# Mutating a minibinder against acylphosphatase

The target is acylphosphatase: MSSLFKDFFNKGKDNESSGEVIYTNDPLEGTDTQKLRAEISGRVQGVGFRFTTKQAADELGVTGIVRNESDGTVYVEAQGSEEQLSRFVEALRKGPSPSANVDKVVVTYDENVEEKTNFSQAN

The starting design is a 79-residue minibinder: DDNTVWMYVNATPPPARASKTGDGYMLTVKFEKVEVGEEVDATLRRIGSSPPQTSRVRIEEVEYEKDKKYARIKVKLLD

A model of the two together, with the target as the first chain:
């Protein structure tokens, strides 16, 4: 046991202001540049989510895409360091738009995500 | 509850996987079974860093979502 575990368990007890994050796998091995795809559910379409997601990505140095899906979810692909992507995922979870209400962010690290040079809205 | 956190777990496919982030750290736990009383090693590592620390944890409560793909679990630190 370490004090880090006790601190994490006591501090992180309930500091979430919105949605939950689920990482389905571990970061990609053998690279400092990570790539992930994410599915965001909740009240996330028609609320400025994509525009504010791009703003957050640009601020953090994350590249990729964001688009609406026909099932009412938002889809994201993103590239950056694990530290950059962690902050980006946290921004998604909190809902980068004040009108959004995020229920869940499901994140998968995926080497097949296409690398991008900027972050753009794909629809 | 002291030394407990709620986590979301992807209950399918086995092994089930749960993770939670906070203050630049990531807690990860993998379970053979998503059942109250299951004890396993958890890892806590600084995001962007390789060397994790480990400790024992136990599932105290399980709440499945409607589709049973995901569950909320209450996890207790045993050390």
């Amino acid at each position: 046991m370490s004090s880090l575990f006790k601190d994490f368990f006591n501090k992180g007890k309930d500091n979430e202001s919105s949605g939950e994050v689920i990482y389905t796998n571990d970061p990609l091995e053998g690279t400092d540049t990570q790539k992930l795809r994410a599915e965001i559910s909740g009240r996330v379409q028609g609320v400025g989510f994509r525009f504010t997601t791009k703003q957050a990505a640009d601020e953090l140095g994350v590249t990729g895409i964001v688009r609406n899906e026909s099932d009412g979810t938002v889809y994201v692909e993103a590239q950056g360091s694990e530290e950059q992507l962690s902050r980006f995922v946290e921004a998604l979870r909190k809902g980068p738009s004040p009108s959004a209400n995020v229920d869940k962010v499901v994140v998968t690290y995926d080497e097949n995500v296409e690398e991008k040079t900027n972050f753009s809205q794909a629809n | 509850d002291d030394n407990t956190v709620w986590m979301y777990v992807n209950a399918t496919p086995p092994p089930a996987r749960a993770s939670k982030t906070g203050d630049g750290y990531m807690l990860t736990v993998k379970f053979e079974k998503v059942e109250v009383g299951e004890e396993v090693d958890a890892t806590l590592r600084r995001i962007g860093s390789s060397p994790p620390q480990t400790s024992r944890v136990r599932i105290e409560e399980v709440e499945y979502e409607k589709d049973k793909k995901y569950a909320r679990i209450k996890v207790k630190l045993l050390d």

Nothing here is measured: all structures and binding effects are computational predictions.

## Step 1: T4Y and L44V

The predicted verdict on T4Y with L44V is an impaired binder. On binder strand 4, Leu44 nestles against the target's Leu4, Phe5 and Phe8. Valine reaches the same three but, being shorter, may fill the space less well. Binder position 4 only grazes the target as either threonine or tyrosine. The starting design remains the parent, the best design so far.

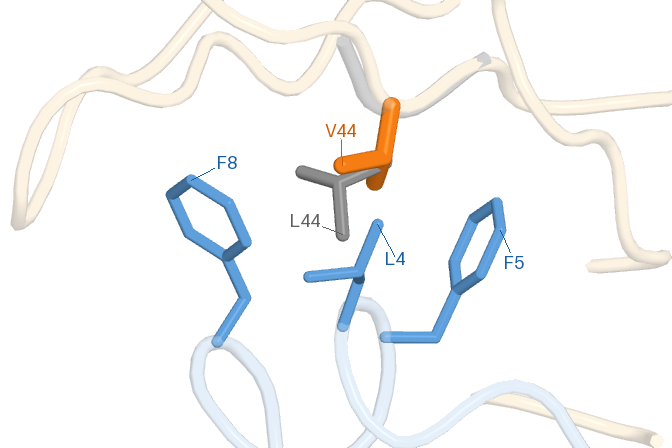
L44V beside target Leu4, Phe5 and Phe8, with the old side chain gray, the new one orange and target residues blue. The close-ups each come from a single predicted structure, whose polar contacts are dashed; the discussion ignores those that don't recur across predictions.

## Step 2: L27Y and I47T

For L27Y with I47T, the computed binding call is greatly weakened relative to the parent. Binder Leu27, on strand 3, lies against target Phe5, Phe8 and Phe9, while the binder's loop residue Ile47 meets target Glu82, Glu83 and Ser86. The variant cannot be placed reliably, so its contacts are unknown, though tyrosine might crowd the phenylalanines. Both mutations are dropped.

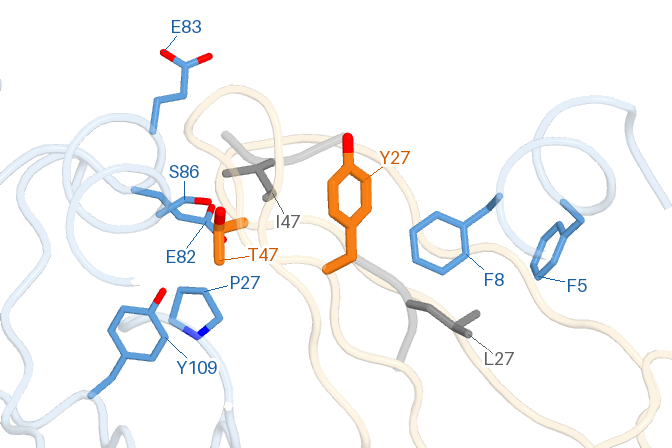
L27Y and I47T, laid onto the parent's pose, near target Phe5, Phe8, Glu82, Glu83 and Ser86.

## Step 3: Y8S, N10D, L44W and I47V

I'd call Y8S, N10D, L44W and I47V together a predicted loser for binding. The binder's bulky Trp44 touches target Ser2 and Phe5 but gives up Leu4 and Phe8, a plausible cost. Binder Ser8 adds a hydrogen bond to target Glu20, while the binder's Val47 keeps isoleucine's partners and its Asp10 stays peripheral. The parent stands.

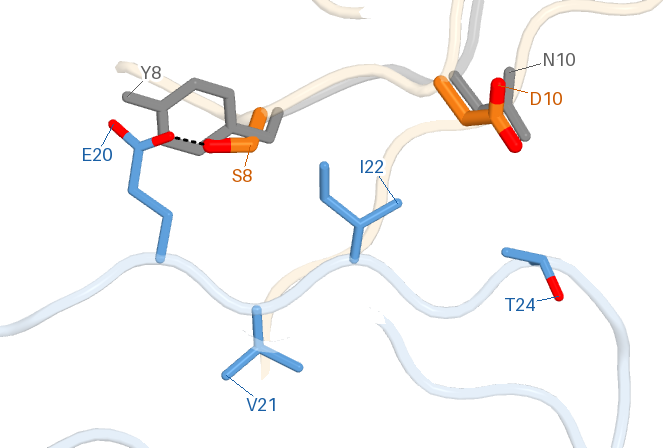
Y8S and N10D near target Glu20, Val21, Ile22 and Thr24.

## Step 4: Y8S and Q53E

The Y8S, Q53E variant gains predicted affinity. On binder strand 1, Ser8 keeps tyrosine's contacts with target Glu20 and Ile22 and adds a hydrogen bond to the backbone of Val21. On strand 5, where binder Gln53 hardly reaches the target, glutamate hydrogen-bonds to target Ser2 and rests against Leu4. Either new bond could help, and both mutations enter the parent.

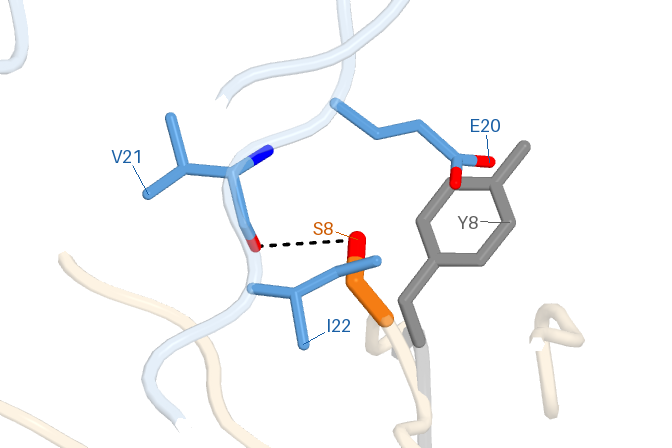
Y8S beside target Glu20, Val21 and Ile22.

## Step 5: V57A and R72D

For V57A with R72D, the modelled verdict is a severely impaired binder. Arg72, on binder strand 6, forms salt bridges with target Glu16 and Glu20. Aspartate loses both and puts a negative charge near Glu20, probably turning attraction into repulsion. V57A also removes a faint contact with target Phe9. Neither is kept.

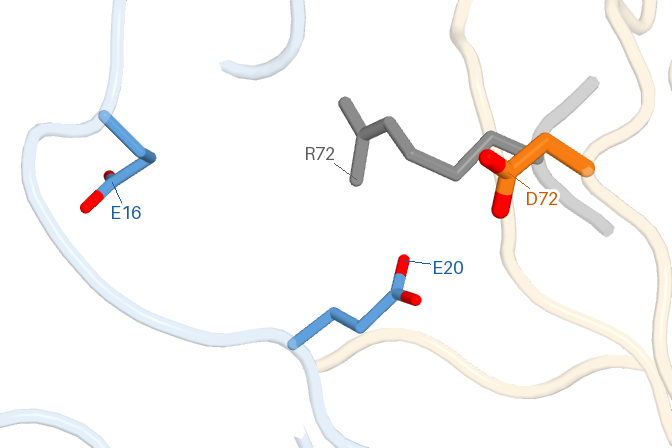
R72D with target Glu16 and Glu20.

## Step 6: V5N, G22L, L44M and S55F

With V5N, G22L, L44M and S55F, predicted binding is much weaker than the parent's. Binder Val5, on strand 1, touches target Phe9 and Gly12, whereas polar asparagine keeps only Phe9. The binder's Met44 retains leucine's partners, and its Leu22 and Phe55 add contacts. However, binder Tyr25 loses target Phe8 and binder Leu27 loses target Phe5, suggesting a disturbed hydrophobic fit. The set is discarded.

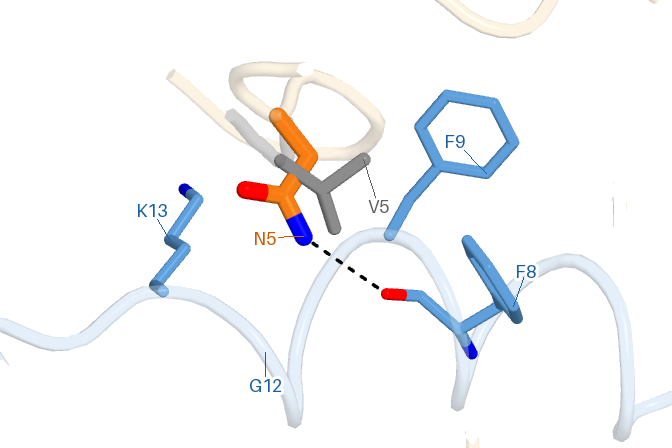
V5N near target Phe8, Phe9, Gly12 and Lys13.

## Step 7: S8F, S19A, L27F and K76S

I'd call S8F, S19A, L27F and K76S a heavy loser in predicted binding. Replacing binder Ser8 and Ser19 removes hydrogen bonds to the target backbone at Val21 and Tyr23, respectively. Binder Phe27 still meets all three target phenylalanines, though perhaps less comfortably than leucine, and binder position 76 stays marginal. No single cause can be picked out, and the parent is unchanged.

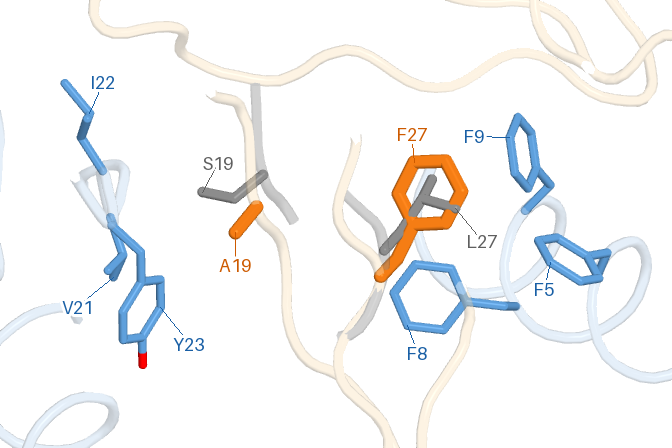
L27F and S19A with target Phe5, Phe8, Phe9 and Tyr23.

## Step 8: N3Q, Y25F, I47R and V75M

The N3Q, Y25F, I47R, V75M variant suffers a large loss of predicted affinity. Binder Arg47 trades packing against target Glu82 and Ser86 for a salt bridge to Glu90, and binder Met75 only skims target Phe9, which valine covers. The binder's Phe25 keeps tyrosine's partners and its Gln3 stays peripheral, but its Arg17 loses two hydrogen bonds to the target backbone. The interface may have shifted, and nothing carries forward.

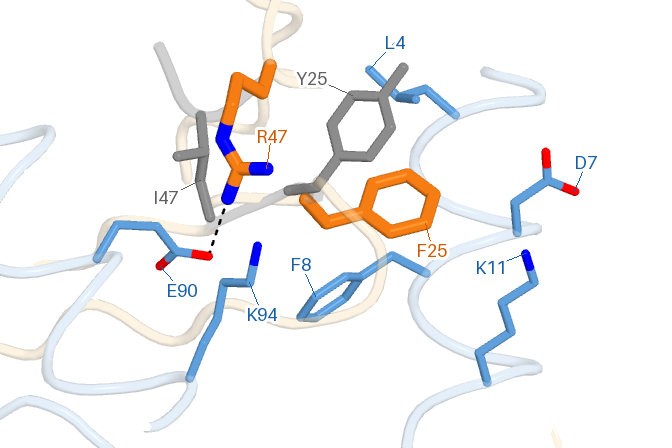
Y25F and I47R, with the parent laid onto the new pose, near target Leu4, Asp7, Phe8 and Glu90.

## Step 9: V9A, N10D and K76R

The computed verdict on V9A, N10D and K76R is an improved binder. Before and after, these binder positions only brush the target: 9 and 10, on strand 1, near target Ile22, and 76, on strand 6, near target Phe9. Binder Ser19 even loses its hydrogen bond to target Tyr23, so the contacts don't explain the gain. All three mutations join the parent.

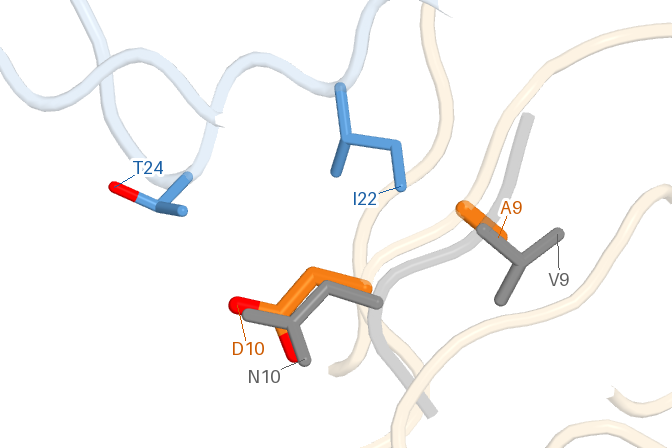
N10D and V9A near target Ile22 and Thr24.

## Step 10: D10N, L44K and S55A

For D10N, L44K and S55A, the predicted call is sharply weakened binding. Binder Lys44 hydrogen-bonds to the backbone of target Leu4, but brings a charge beside Phe5 and Phe8, where leucine is probably easier to bury. Binder Ala55 keeps serine's contact with target Phe5, and D10N reverses a peripheral mutation from step 9. The parent stays.

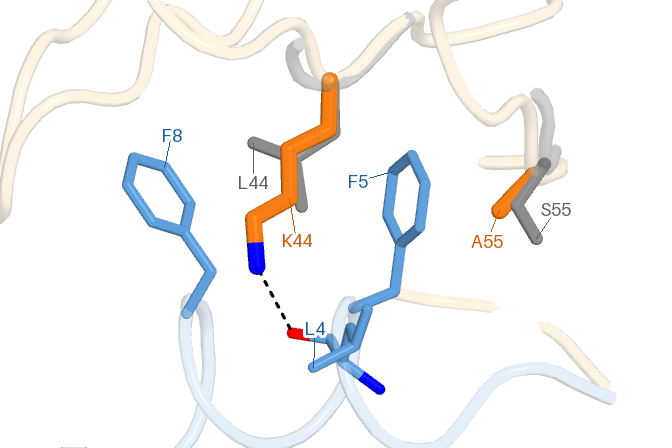
L44K and S55A beside target Leu4, Phe5 and Phe8.

## Step 11: L27P and V75I

I'd call L27P with V75I a major loser for modelled binding. Proline gives up binder Leu27's contacts with target Phe5, Phe8 and Phe9 and, lacking a backbone NH, may also distort strand 3. Binder Ile75 touches target Phe9 just as valine does, making proline the likelier cause. Both are dropped.

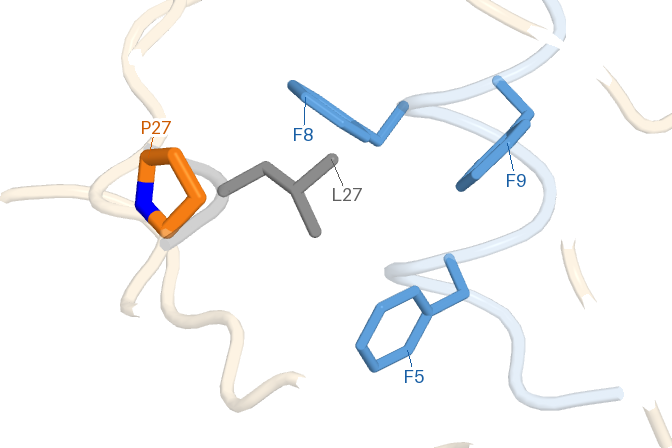
L27P with target Phe5, Phe8 and Phe9.

## Step 12: K20R, T21V, G22V and K30L

The K20R, T21V, G22V, K30L variant is expected to gain affinity. On binder strand 2, Arg20 keeps lysine's contact with target Phe8 and adds a hydrogen bond to the Gly12 backbone and a salt bridge to Glu16. Binder Val22 lies against target Phe8, Lys11 and Gly12, where glycine offers almost nothing.

These additions may outweigh the salt bridge to target Asp26 that K30L removes, while binder Val21 makes little contact. All four mutations carry forward.

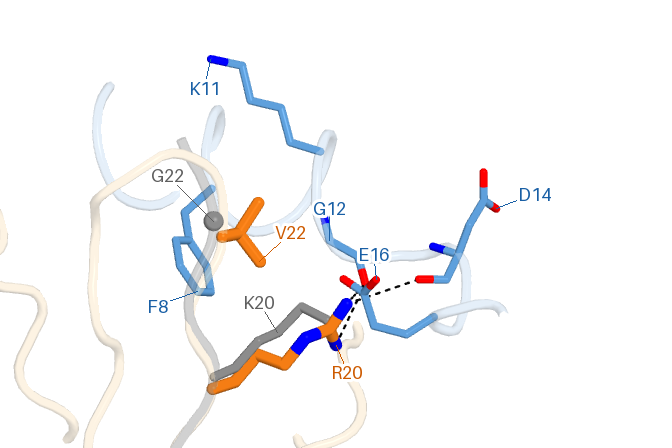
K20R and G22V with target Phe8, Lys11, Gly12 and Glu16.

## Step 13: L44M, E65D, V75E and L77F

The predicted verdict on L44M, E65D, V75E and L77F is a badly impaired binder. Charged Glu75 loses the binder's contact there with target Phe9, and binder Val5 and Leu27 lose that ring too, suggesting its hydrophobic surroundings have opened. Binder Phe77 swaps target Lys6 for Met1. The binder's Met44 keeps its partners, and its Asp65 still pairs with target Lys104. None is adopted.

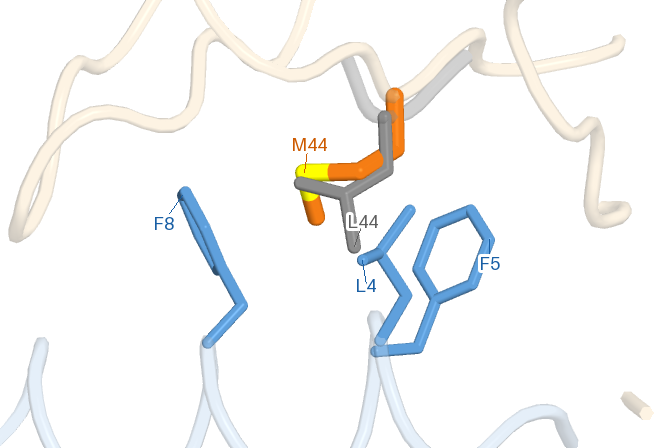
L44M beside target Leu4, Phe5 and Phe8.

## Step 14: A16P, M26R, V40G and E53A

With A16P, M26R, V40G and E53A, computed binding is weakened relative to the parent. Binder Arg26 leaves target Tyr23 for Pro27, Glu82 and Tyr109, and binder Ala53 cannot hydrogen-bond to target Ser2. Binder positions 16 and 40 make no lasting target contact, but proline and glycine may unsettle their strands, and the binder's Arg17 does lose both hydrogen bonds to the target backbone. The parent stands.

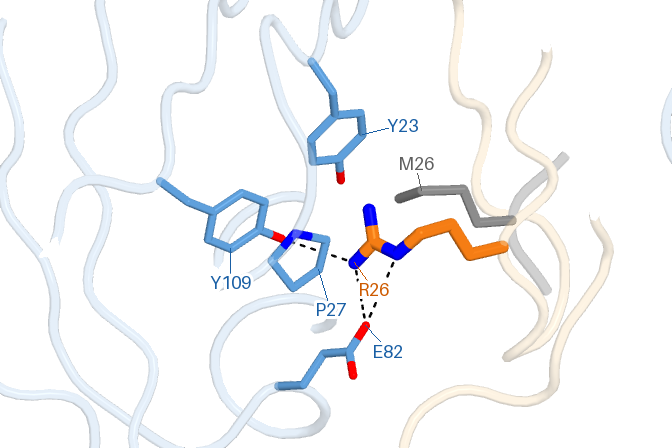
M26R with target Tyr23, Pro27, Glu82 and Tyr109.

## Step 15: V22A, V40A and I47V

I'd call V22A, V40A and I47V a predicted loser for binding. Binder Ala22 keeps target Phe8 but loses Lys11 and Gly12, and binder Val47 no longer reaches target Ser86. With binder position 40 off the interface, reduced packing at the other two is a reasonable explanation. The mutations are set aside.

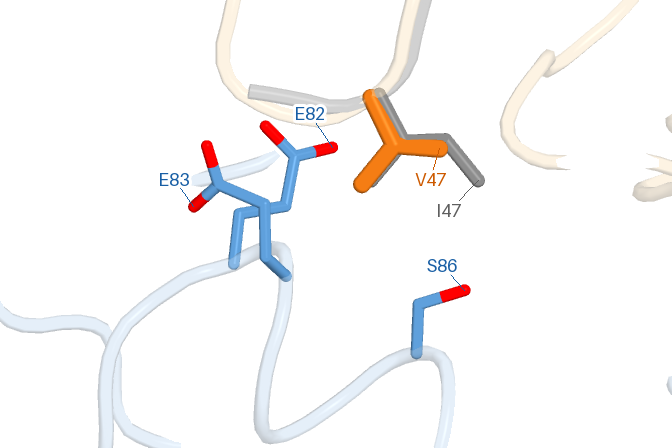
I47V beside target Glu82, Glu83 and Ser86.

## Step 16: D23G and S50K

The D23G, S50K variant roughly keeps its predicted affinity. Both mutations sit in binder loops. Glycine removes Asp23's salt bridge to target Lys11, and neither residue at position 50 engages the target. That bridge may be worth little, as is common for charge pairs exposed to water. The parent is retained.

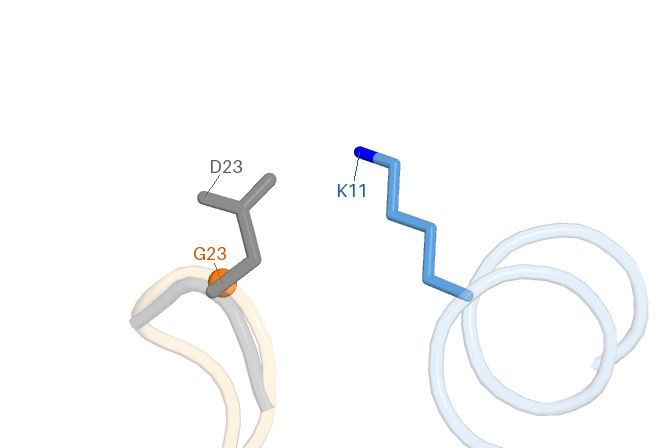
D23G near target Lys11.

## The final design

The best design is the step 12 variant, carrying Y8S, V9A, N10D, K20R, T21V, G22V, K30L, Q53E and K76R. It is predicted to bind far better than the start, with a confidently modelled interface.

Its sequence is: DDNTVWMSADATPPPARASRVVDGYMLTVLFEKVEVGEEVDATLRRIGSSPPETSRVRIEEVEYEKDKKYARIKVRLLD

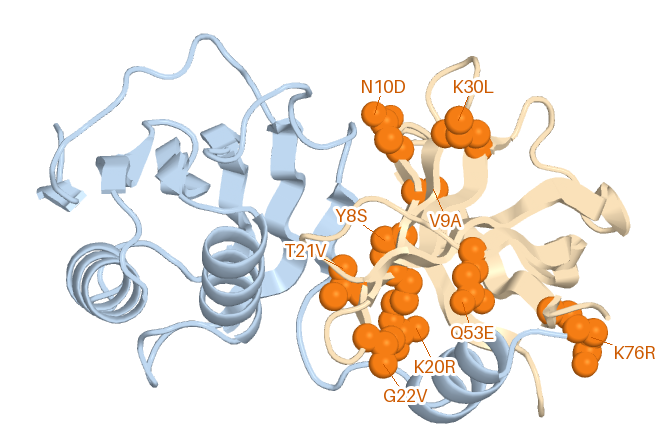
The final complex, with the target pale blue, the binder pale orange and side chains that differ from the start as orange spheres.

## What this target wants

The predictions favor a hydrophobic cradle for the target helix bearing Leu4, Phe5, Phe8 and Phe9, built from binder Val5, Val22, Tyr25, Leu27, Leu44, Val75 and Leu77. Moderately sized aliphatic side chains seem to suit most of these sites, as well as binder Ile47 beside target Glu82 and Ser86. Every variant replacing binder Leu27, Leu44, Ile47 or Val75 fares worse, although mutations always come in groups, so individual preferences are inferences.

Around this core, the predictions favor arginines at binder positions 17, 20 and 72, facing target Asp26, Glu16 and Glu20, respectively. The better designs also carry a small serine at binder position 8 and a glutamate at 53 that hydrogen-bonds to target Ser2.

They argue against charges or extra bulk in the cradle's center, an acidic residue at binder position 72, and new prolines in the strands.